Designing a minibinder for small ubiquitin-related modifier

The target is small ubiquitin-related modifier: MSGAAIGEEEKKSANDQSDHINLKVKSQDGNEVFFRIKRSTQLKKLMKAYCDRLSVNFNAIAFLFDDCRLKAEQTPDELEMEDGDEIDAMLHQTGGTTL

The starting minibinder is: NKKKEKEKIRIIQIIDGLTIINEIIIDDDGDIIFIITVIPNNGKPNKKTKKLVEKLVNKIWRILRKFRRKFRRDLRKFIIALILFFLLLV

Structure prediction before any mutation:
Amino acid sequence: MSGAAIGEEEKKSANDQSDHINLKVKSQDGNEVFFRIKRSTQLKKLMKAYCDRLSVNFNAIAFLFDDCRLKAEQTPDELEMEDGDEIDAMLHQTGGTTL
Amino acid sequence: NKKKEKEKIRIIQIIDGLTIINEIIIDDDGDIIFIITVIPNNGKPNKKTKKLVEKLVNKIWRILRKFRRKFRRDLRKFIIALILFFLLLV
């Protein structure tokens, strides 16, 4: 019945895809920005791109991954990020939470 | 001003009350950065719309991977293929 399942060869990576990852940055406002960047790219590029597109001040946003605040100089490789990982973008001060 | 302008391509679509902006940026190192921005036009998207967004983004990532392999030395052909793909989604 199922006799065709033969071991398949994995293609070794010369693929650009193996050095890139997909990351999702979500805000409390429901806005989402999806990035595909190189694993060696400093997250500064992602952070600035996010802020530019949502018209927010770079210094007003904290980016969190695994409960840790991200630094601009870090890379996905240093943080061992995986494809599909999520980053939370949080405003330092929203002020209006109680009302 | 302080930063050099990067080459970028933008494709804007409005689907089901969402503004979806697909961007391809080529930085100074020649690295390609892909950005998909999803902005709800009505404040918050419903469940059906969120599901559509996930499907669309995942499809875009899969197509980016395939086209990048096929056109890895010819960025122009890669961009044209993506534009044609987005036209078919509309």

All structures and the effect of every mutation are inferred from computer predictions rather than measured.

1. Binder D27, on the second strand, forms a salt bridge with K45 on a target helix. Is the D27Q variant better, worse, or the same as the starting design for binding? Far worse, by prediction. Its pose is too uncertain to read contacts from, but glutamine may give up the charge attraction while offering nothing in return.

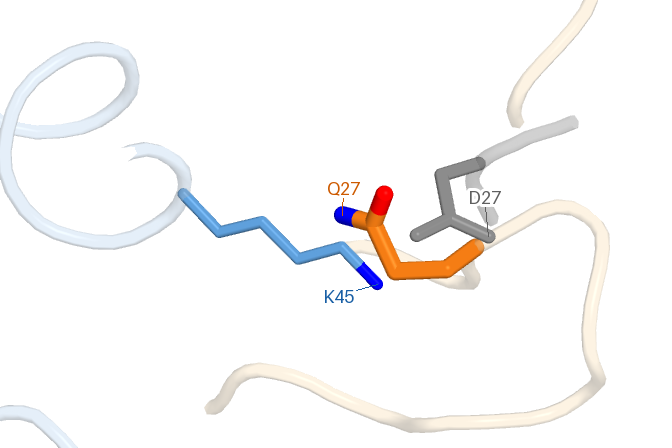
D27Q beside target K45, with the old side chain in gray, the new one in orange and the target in blue. Here and below, any dashes link polar atoms that lie close in one sampled model; the discussion ignores those that don't recur across predictions.

2. On the binder's third strand, D31 pairs its charge with target K38. Any binding benefit from D31T? No predicted benefit and no harm, so D31 stays. Threonine only grazes target T41 and K45, which suggests that the salt bridge to K38 is dispensable here.

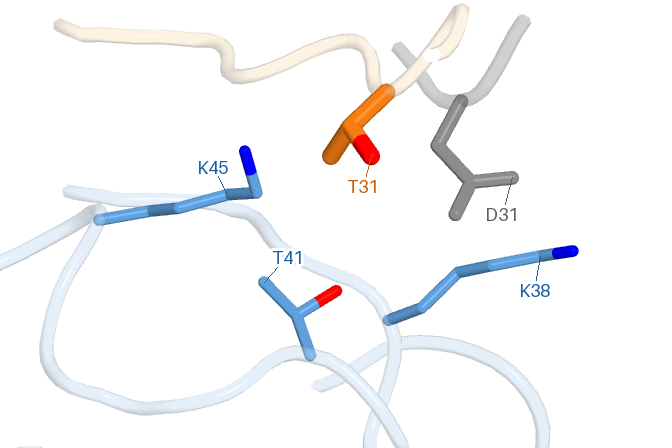
D31T with target K38, T41 and K45.

3. Return to binder D27 and its salt bridge with target K45. Gain, loss or no change from D27Y? A predicted gain, and the mutation is carried forward. Tyrosine rests against K45, and a ring along the lysine's hydrocarbon stem may more than repay the lost charge. Elsewhere, binder D31 gains a hydrogen bond to target T41, while binder V38 loses its backbone hydrogen bond to target E32 and its packing against target F34.

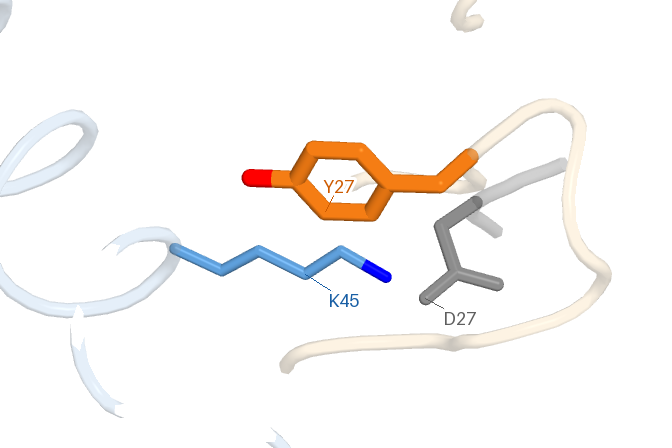
D27Y next to target K45.

4. Binder I35, on the third strand, leans on target F35. What is the verdict on I35M: tighter, looser, or the same binding? Tighter, as modelled, so it joins D27Y in the best design so far. Methionine touches target V33, F35, A49 and R53, and binder I33 now meets target F35 too. The longer, flexible chain probably fits better between the target's strand and helix.

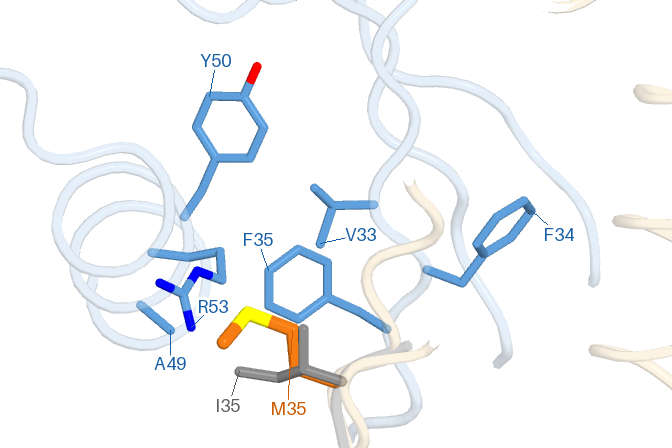
I35M among target V33, F34, F35, A49, Y50 and R53.

5. From the binder's first helix, W61 covers target N22, F34, F35 and R36. Would W61L compromise the binder's hold? Yes, a weaker hold is predicted, and W61 stays. Leucine reaches only N22 of that patch, so the breadth of the tryptophan ring seems to matter. Binder V38 recovers its earlier contacts, but that does not make up the difference.

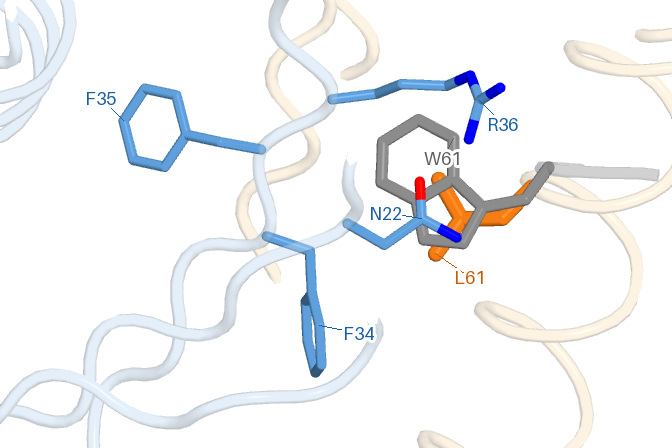
W61L with target N22, F34, F35 and R36.

6. On the same helix, binder V53 sits against target F34. Is V53Y better, worse, or the same as the best design so far? It is computed to be worse and is dropped. Tyrosine touches target E32 and F34 and hydrogen-bonds to E32. However, binder E54 now lies near the similarly charged E32, and binder R65 leaves target R36. Accommodating the ring may cost more than its contacts earn.

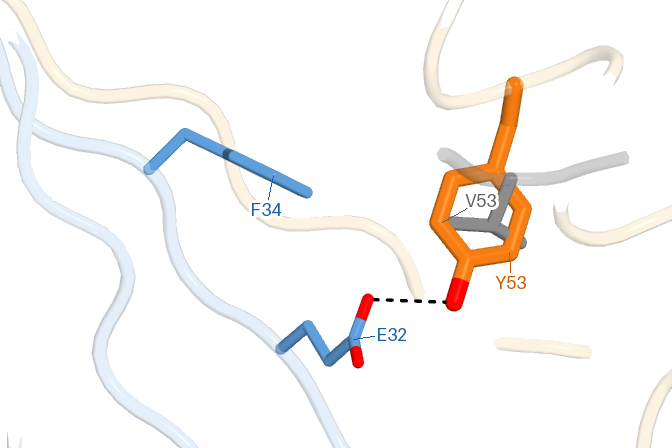
V53Y beside target E32 and F34.

7. Binder V57, a helical turn along, also touches target F34. Any binding benefit from V57F? None; it is a large predicted liability. The pose shifts, and phenylalanine lies on target N22, F34, F35 and R36, while binder W61 loses N22, F34 and F35. The new ring appears to crowd out the tryptophan, and a new salt bridge from binder K6 to target D52 does not rescue it.

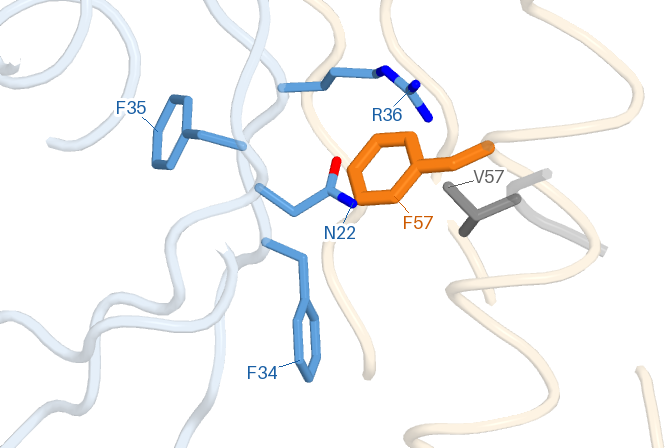
V57F with target N22, F34, F35 and R36, the old binder overlaid on the new pose.

8. Binder E54, also on the first helix, makes a salt bridge with target K24. Gain, loss or no change from E54W? A large predicted loss. Tryptophan settles against target F34, the salt bridge is gone, and binder R65 comes off target R36. More bulk at F34 is probably a poor trade for the charge pair.

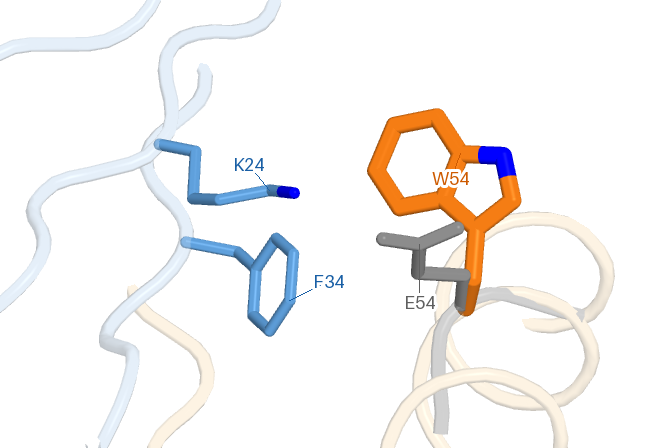
E54W with target K24 and F34.

9. The binder has its own F34, on the third strand, which lies against target R36 and shares a backbone hydrogen bond with it. What is the verdict on F34V: tighter, looser, or the same? The same, by prediction, and it is not adopted. Valine keeps the backbone bond but loses the packing, while binder V38 regains its contacts with target E32 and F34. The ring itself seems to be optional.

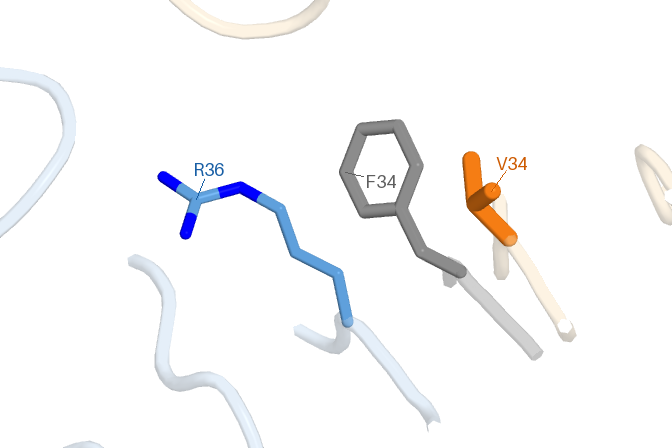
Binder F34V beside target R36.

10. Binder Y27 rests on target K45. Would Y27F compromise the hold? Unlikely; the modelled hold is about the same, and tyrosine stays. Phenylalanine also lies against K45, which suggests that the ring does the work and the hydroxyl adds little.

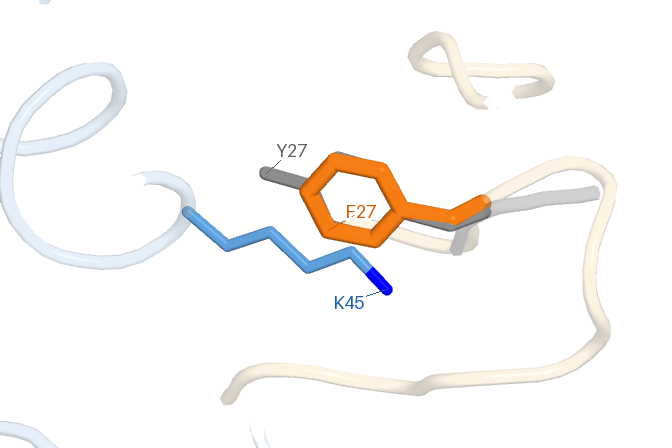
Y27F beside target K45, the old binder overlaid on the new pose.

11. Binder L64, on the first helix, just brushes target R36. Is L64R better, worse, or the same as the best design so far? Far worse, in the prediction. The new arginine presses against R36, so repulsion between positive charges is a likely cause. Binder D31 also loses its hydrogen bond to target T41 and binder R65 its contact with R36, although binder R68 gains a salt bridge to target D16.

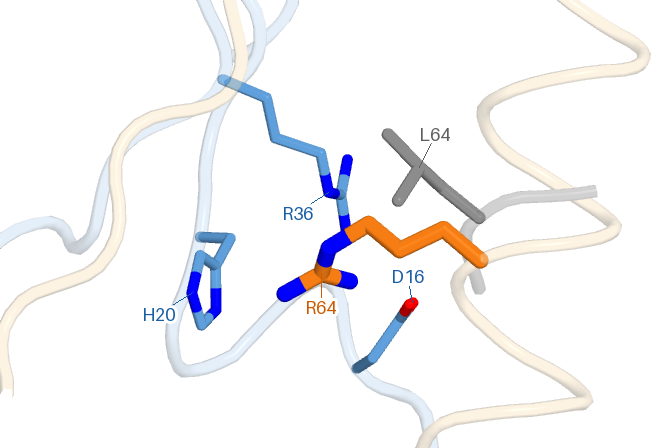
L64R with target D16, H20 and R36.

12. This round revisits binder F34, with its packing and backbone bond to target R36. Any binding benefit from F34I? Neither benefit nor harm is predicted, so phenylalanine remains. Isoleucine keeps only the backbone bond. Binder E23 loses its salt bridge to target R53 and binder R65 leaves target R36, at no evident cost. Like valine, isoleucine favors strands, which may be enough here.

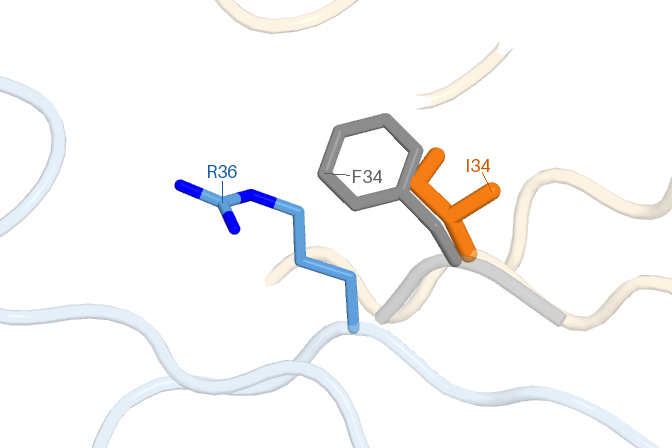
Binder F34I next to target R36.

13. In the best design so far, binder D31 forms salt bridges with target K38 and K45 and a hydrogen bond with target T41. Gain, loss or no change from D31V? A computed loss. Valine merely rests on K45 and makes none of those polar bonds. Since threonine is tolerated in round 2, albeit in an earlier design, the position may need polarity more than charge.

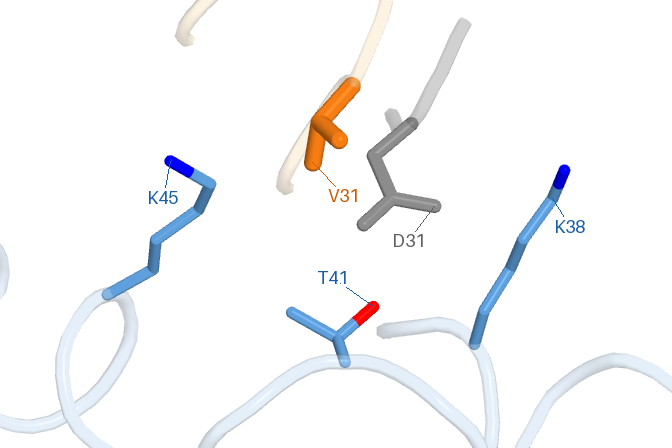
D31V among target K38, T41 and K45.

14. Consider binder F34 again, lying against target R36 and bonded to its backbone. What is the verdict on F34D: tighter, looser, or the same? Looser, as modelled. The backbone bond survives, but no salt bridge with R36 appears, and binder R65 loses its contact there. Isoleucine sheds that contact harmlessly, so a likelier cause is that aspartate is less hydrophobic and less suited to a strand.

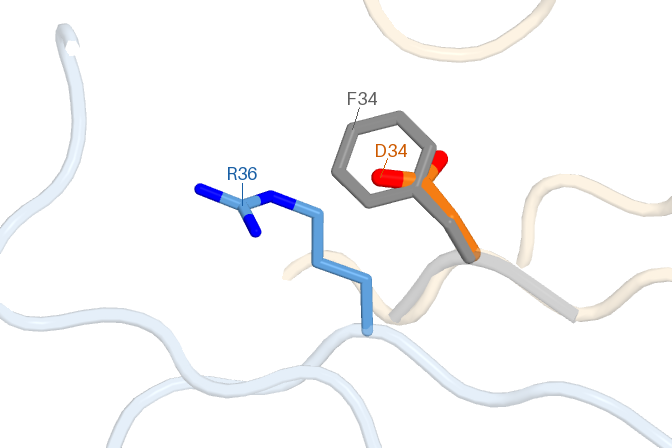
Binder F34D with target R36.

15. Further along the third strand, binder V38 has only glancing contact with target E32 and F34. Would V38Q compromise the hold? Yes, severely, according to the prediction. No reliable pose emerges, so contacts cannot explain the result. One possibility is that a longer, polar side chain unsettles this part of the binder's strand.

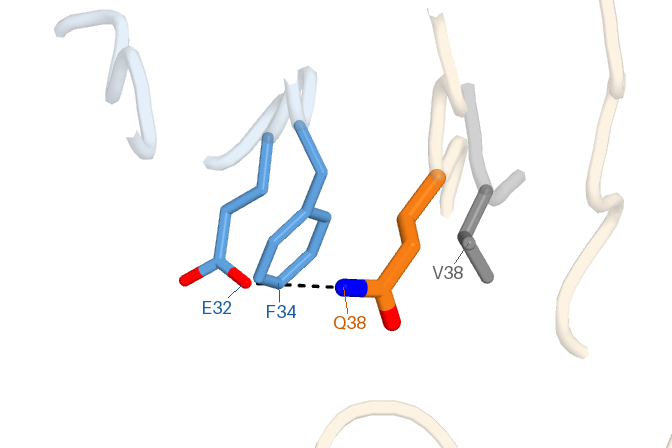
V38Q beside target E32 and F34.

16. Back on the helix, binder L64 lightly touches target R36. Is L64I better, worse, or the same as the best design so far? Better, by prediction, and it is kept. Isoleucine likewise only brushes R36, so the contacts do not account for the gain.

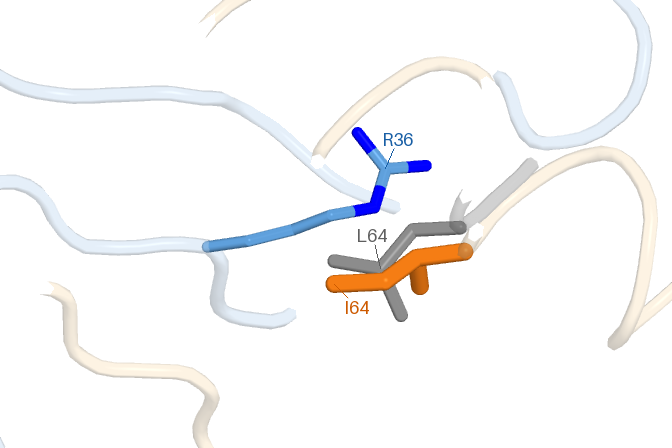
L64I next to target R36.

17. Binder K50, on the first helix, grazes target E32. Any binding benefit from K50R? No benefit and no harm are expected, and lysine stays. Arginine finds no consistent partner on the target, which suggests that this position contributes little to the interface.

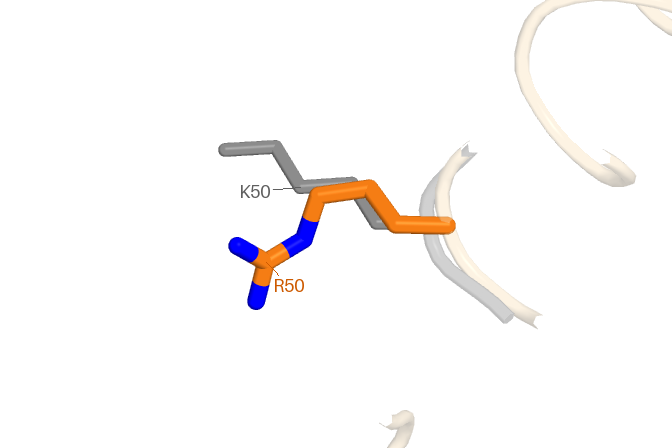
K50R with the old binder overlaid on the new pose and no target residue near enough to draw.

The best design overall carries D27Y, I35M and L64I, and is predicted to be far better than the start: NKKKEKEKIRIIQIIDGLTIINEIIIYDDGDIIFMITVIPNNGKPNKKTKKLVEKLVNKIWRIIRKFRRKFRRDLRKFIIALILFFLLLV

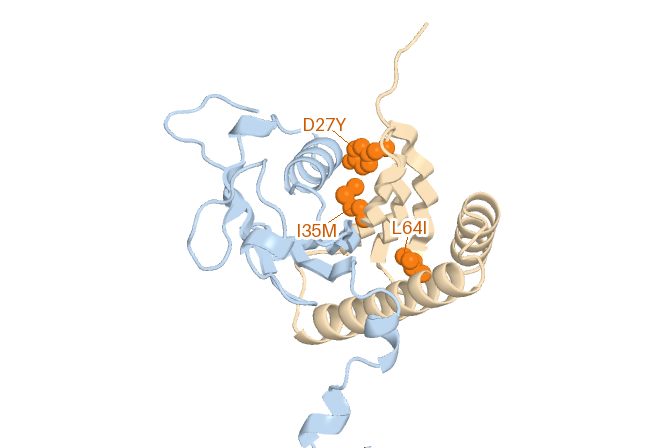
The whole final complex, with the target in pale blue, the binder in pale orange and the side chains changed from the start as orange spheres.

So what does this target want from a binder? The predictions favor a strand that pairs with the target's own, through backbone bonds from binder F34 to target R36 and from binder I36 to target F34. Binder position 34 accepts phenylalanine, valine or isoleucine. On either side of it, hydrophobic I33 and the longer M35 reach both the target's strand and its helix. Near target K45 and T41, the predictions favor an aromatic ring at binder position 27 and a polar residue at 31.

On the binder's helix, they favor a broad tryptophan at 61, small valines at 53 and 57 against target F34, glutamate at 54 facing target K24, and isoleucine at 64. They argue against large rings at binder positions 53, 54 and 57, a smaller residue at 61, positive charge at 64 beside target R36, valine at 31, aspartate at 34, and glutamine at 27 or 38.